The target was a macro domain-containing protein.

Target sequence: MIDAIVNAANSSLLGGGGVDGAIHKAAGSRLVEECKTLGGCDTGEAKITGGYRLPAKYVIHTVGPRGEKPDLLKNCYTNSLKVMLANKLRSIAFPCISTGIYGYPNLPAAHVAAYAVRKHLEAHGDQVDRVIFCLFMPEDKEIYEQLLQSYFPLE

Starting binder: MKRLTPERREELKRVYREAAARARRLARRGGLAAKILLLVLPIDGRYRGMTPAELFIEIIRVINEVDAEQ

No affinity measurements underlie this account; the structures and binding outcomes are all predictions.

The first mutant combined the binder edits I36V, I43L and D67W, and the predicted verdict was a loss. On the binder's strand, the smaller V36 no longer reached target L121. Loop residue 43 gave up its backbone hydrogen bond to target F136, and W67, in the second helix, traded a salt bridge with target R130 for contact with target M1 and I2. Either polar loss could have mattered, but the edits were not separated.

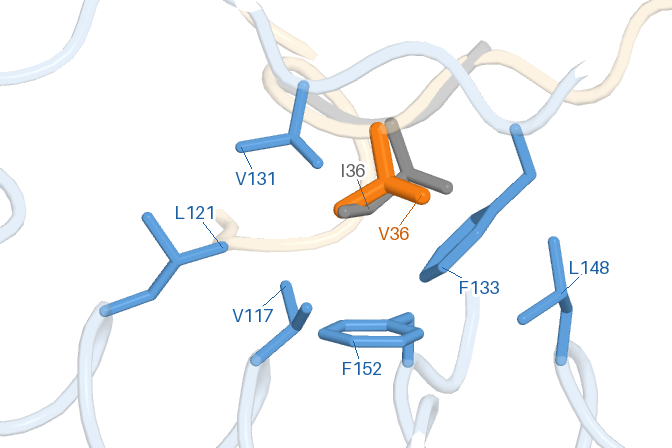
I36V beside target L121, F133 and F152, with the old side chain gray, the new one orange and target residues blue. Throughout, dashed lines are the polar contacts of just the one model drawn; a bond that most other predictions lack is treated as absent in the text.

In this binder, Y16W, A53G and F56A together left predicted binding about the same. Position 16, in the first helix, lost its hydrogen bond to target R130. In the second helix, G53 loosened contact with target G18 and V19, while A56 vacated a hydrophobic pocket that included target I5, V19, P95, C134 and F136. The binder's strand made some new contacts, but these hardly explain why so much loss was tolerated.

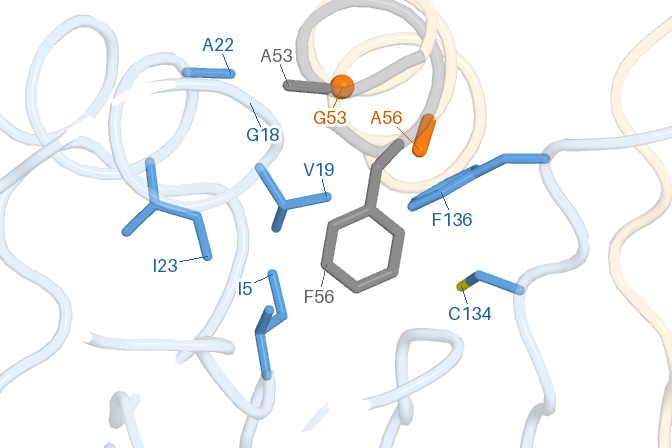
F56A and A53G near target I5, G18, V19, C134 and F136.

Swapping in I57K left a far weaker predicted binder. The isoleucine, in the second helix, had rested against target I23 and P55, whereas lysine met target A26 instead. A charged group probably suited this nonpolar patch poorly.

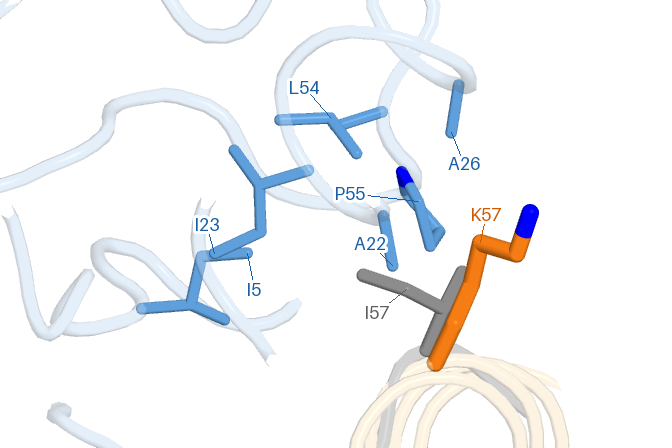
I57K among target I23, A26, L54 and P55.

When the binder took on R22Q, L32F and R61E, the result was a computed loss of binding. Loop residue F32 kept the leucine's partners, target R118, L121 and E122, and E61 in the second helix stayed against target P55. In the first helix, Q22 lost a glancing contact with target L154, as L26 lost a firmer one. No single edit could be blamed.

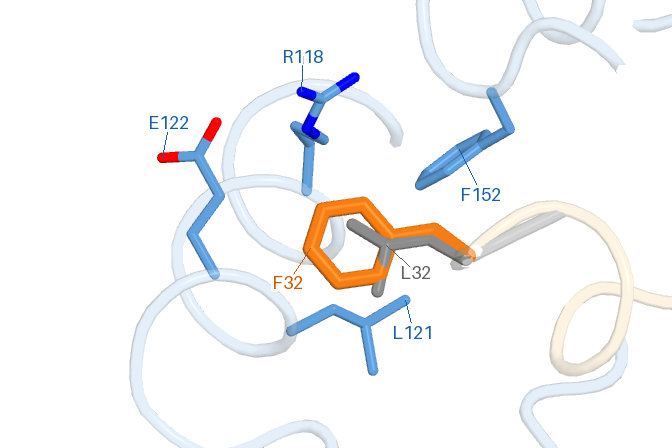
L32F beside target R118, L121 and E122.

Introducing M1F kept the predicted affinity roughly unchanged. The binder's terminal methionine had lain against target K25 and A26, while phenylalanine found no lasting partner, suggesting that this end of the chain contributed little.

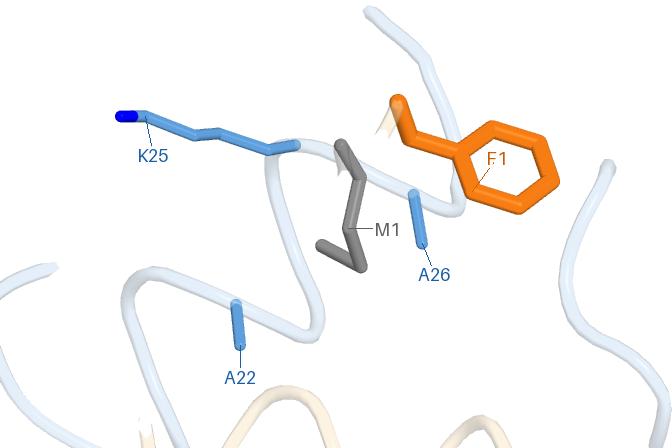
M1F with target A22, K25 and A26.

For V40A, the computed verdict was a gain. This strand residue had touched target L135 and K141, and alanine kept only K141. Nearby, however, binder L38 gained contact with target F133, P42 with target K141, and I43 with target M137. The smaller side chain may have let the strand and following loop settle closer. This mutant replaced the starting binder as the parent sequence.

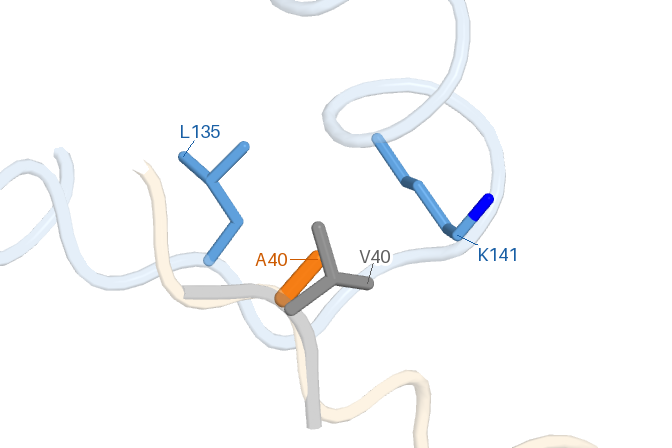
V40A beside target L135 and K141.

In the new parent sequence, K35I, A53R and F56N reduced predicted binding. Loop residue I35 kept its backbone pairing with target V131 but could not replace lysine's hydrogen bonds to the backbone of target G125 and V128. The small, polar N56 left the hydrophobic pocket largely empty. R53 added packing and a hydrogen bond to the backbone of target A8, apparently too little to compensate.

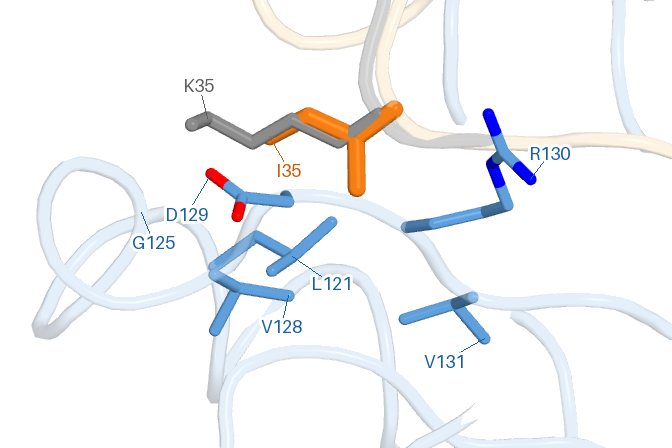
K35I near target L121, G125, V128 and V131.

Swapping in I57D made the modelled binding weaker. Aspartate lost the contact with target I23 and only grazed target A26, and neighbouring binder F56 drew away from target A93 and F94. As with lysine, charge seemed a poor substitute for hydrophobic packing.

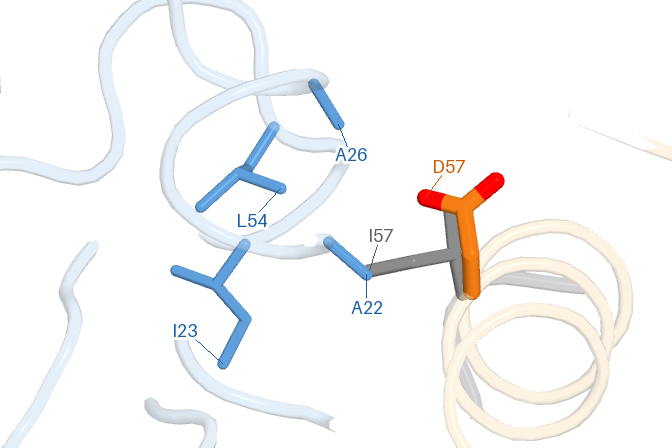
I57D with target A22, I23, A26 and L54.

With I57Y, the expected result was a loss of binding. Tyrosine lay against target A26, L54 and P55 but no longer against I23. Touching more residues was not enough, perhaps because the site preferred a compact aliphatic shape to a long ring with a polar tip.

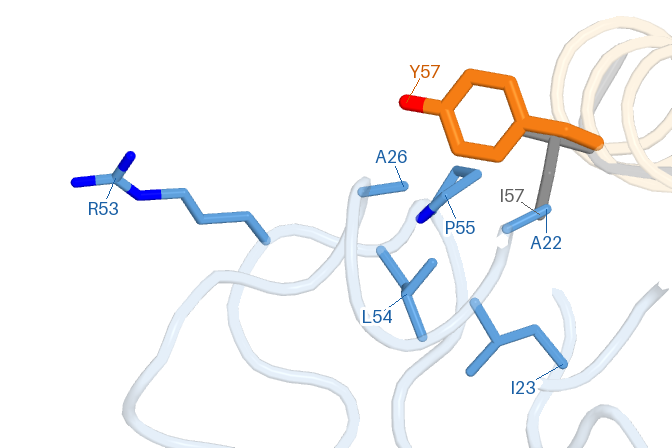
I57Y among target I23, A26, L54 and P55.

Introducing L39R sharply lowered the predicted affinity. Arginine preserved this strand position's contact with target I132 and its backbone hydrogen bonds to target F133 and L135, so its own contacts did not explain the drop. Placing a charge beside I132 may have been costly, and binder I43 also lost its backbone bond to target F136.

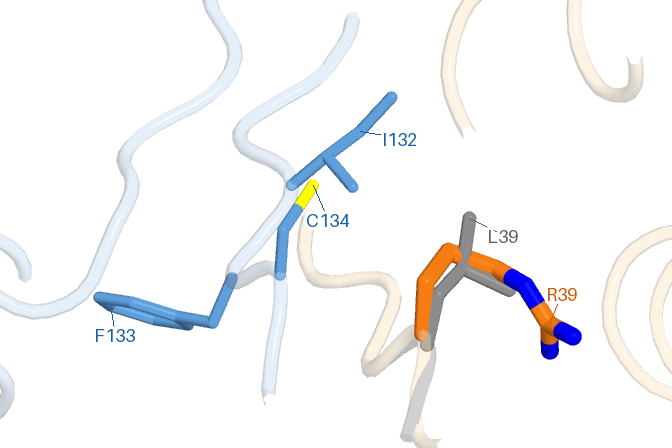
L39R beside target I132, F133 and C134.

The next mutant carried Y16L, L38I and I43K, and its predicted verdict was a loss. L16 could not hydrogen-bond to target R130. On the strand, I38 retained most of leucine's partners but not target E145, while K43 lost the backbone bond to target F136 and only brushed target M137. Any of these could have contributed.

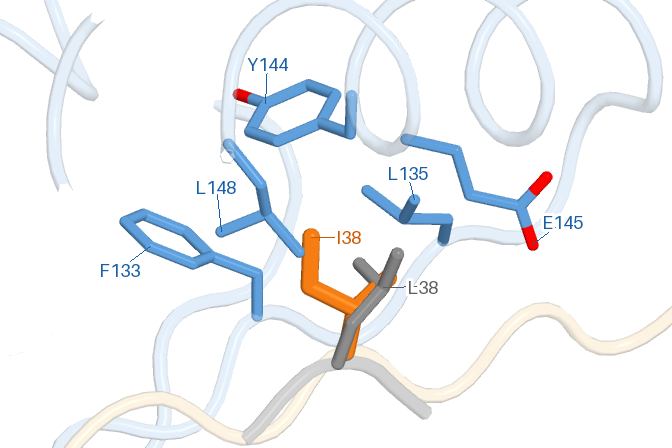
L38I among target F133, L135, Y144, E145 and L148.

In this binder, L32R greatly reduced computed binding. Leucine had fitted against target R118, L121 and E122. Arginine still touched the latter two but brought its positive charge close to R118, making repulsion a likely cause. The backbone bond from binder I43 to target F136 also disappeared.

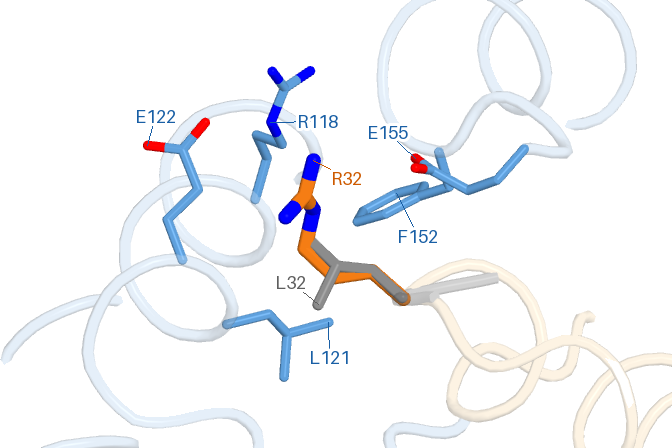
L32R near target R118, L121 and E122.

Swapping in F56Y produced a stronger predicted binder. The ring stayed in its pocket against target V19, I23, F94, P95, C134 and F136, and the new hydroxyl hydrogen-bonded to the backbone of target V6 and A93. Burying a hydroxyl can pay when partners await it, and here that seemed to outweigh binder N64 losing its bonds to the backbone of target I2 and P55. Y56 joined A40 in the parent sequence.

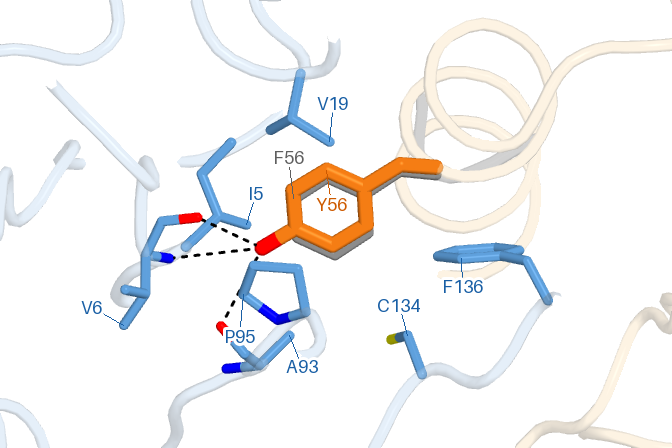
F56Y among target V6, V19, A93, P95 and F136.

When the binder took on L38F, P42V and I60M, the result was a large predicted loss. F38 gained target F133 and lost E145, loop residue V42 kept proline's contacts with target P138 and K141, and M60 in the second helix added target I2 and A93. The contacts did not account for so large a fall, though crowding by the ring or loss of proline's rigidity might have.

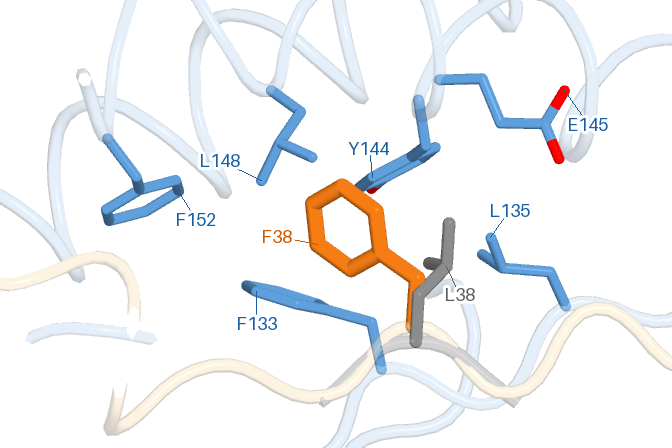
L38F among target F133, L135, Y144, E145 and L148.

Introducing I36V, A53G and I63V raised the predicted affinity. V36 added target L148 to its contacts with F133 and F152, G53 only skimmed target G18, and V63 in the second helix settled against target I132, which isoleucine had scarcely reached. Binder N64 regained its bonds to the backbone of target I2 and P55. Smaller side chains may have allowed a closer fit, but none could be credited alone: I36V and A53G had each appeared in a mutant that brought no gain. All three entered the parent sequence.

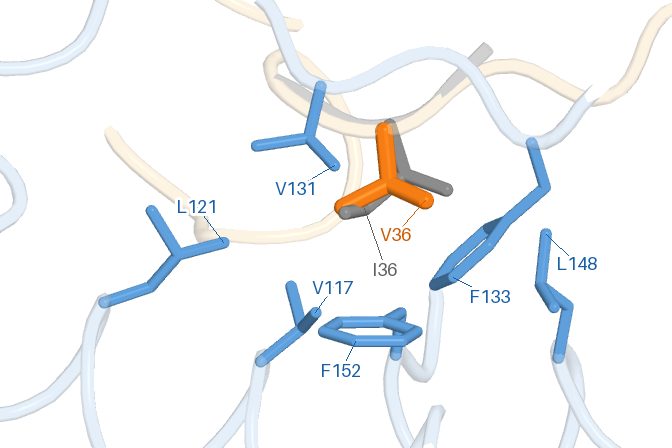
I36V beside target F133, L148 and F152.

For G30N, the modelled verdict was a loss. This loop glycine had no persistent target contact, and asparagine added a hydrogen bond to the backbone of target P153. Glycine allows backbone angles that other residues resist, so loop strain may have outweighed the new bond. Binder L38 also lost touch with target F133.

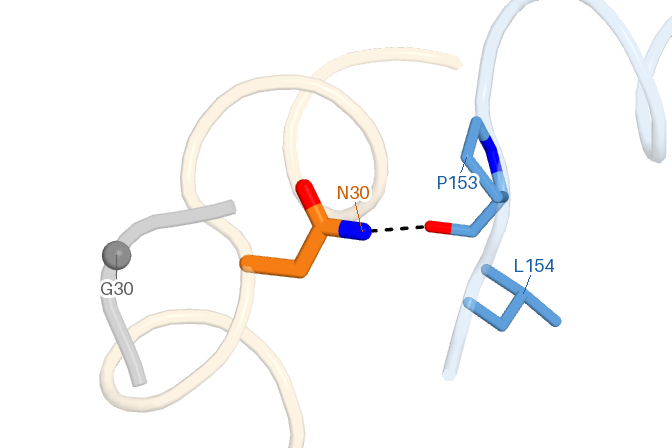
G30N near target P153 and L154, with the old binder laid onto the new pose.

In this binder, L39M did not appreciably alter predicted binding. Methionine kept the contact with target I132 and the backbone bonds to target F133 and L135. Arginine had kept them too, which suggested that staying nonpolar was what mattered. The parent sequence retained leucine.

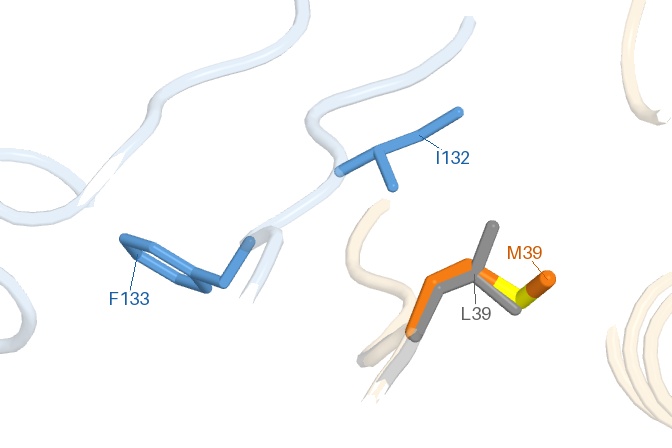
L39M beside target I132 and F133.

Swapping in L37W left the computed binding far weaker. This strand residue still paired with the backbone of target V131 and F133 and touched target R130, and it added target I132. Binder D44 and I60 lost contact with target P138 and I2, respectively. The bulky ring may have disturbed the fit, though the contacts gave no clear explanation.

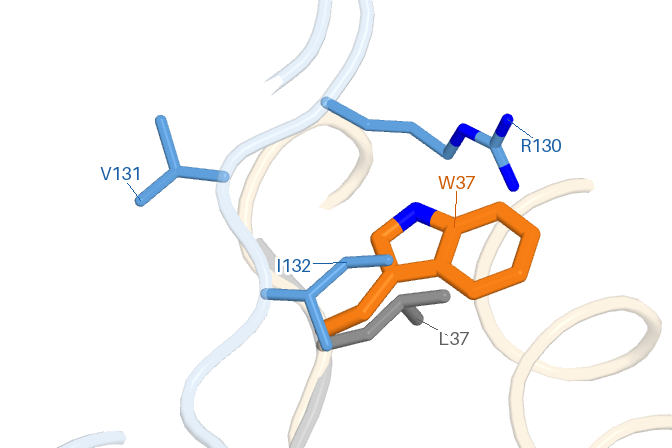
L37W with target R130, V131 and I132.

With P52A, the expected result was essentially no change in binding. Alanine, early in the second helix, lay against target F136 just as proline had, so the proline ring seemed dispensable. The edit was not kept.

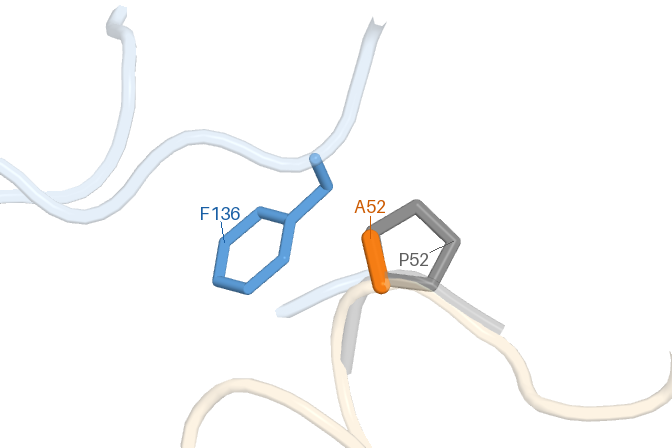
P52A beside target F136.

The best design therefore carried I36V, V40A, A53G, F56Y and I63V. It had a confidently modelled interface and was predicted to bind far better than the starting binder.

Final binder: MKRLTPERREELKRVYREAAARARRLARRGGLAAKVLLLALPIDGRYRGMTPGELYIEIIRVVNEVDAEQ

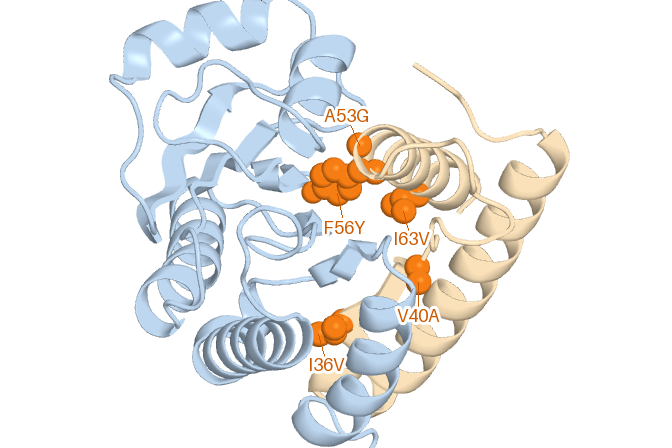
The final complex, with the target pale blue, the binder pale orange and side chains that differ from the start shown as orange spheres.

The predictions favored a binder whose residues 35 to 43 paired backbone to backbone with the target between V131 and F136. Along that stretch they favored modest nonpolar side chains: valine at 36, leucine at 37 and 38, leucine or methionine at 39, and alanine at 40. Binder K35, P42 and I43 seemed worth keeping, although they were changed only alongside other edits.

In the binder's second helix, the predictions favored tyrosine at 56, filling the hydrophobic pocket while bonding to the target backbone, and isoleucine at 57 against target I23, supported by I60, V63 and N64. They disfavored either charge or a tyrosine at 57, arginine at 39, tryptophan at 37, asparagine in place of G30, and a positive charge at 32 beside target R118. Binder positions 1 and 52 tolerated the replacements tried.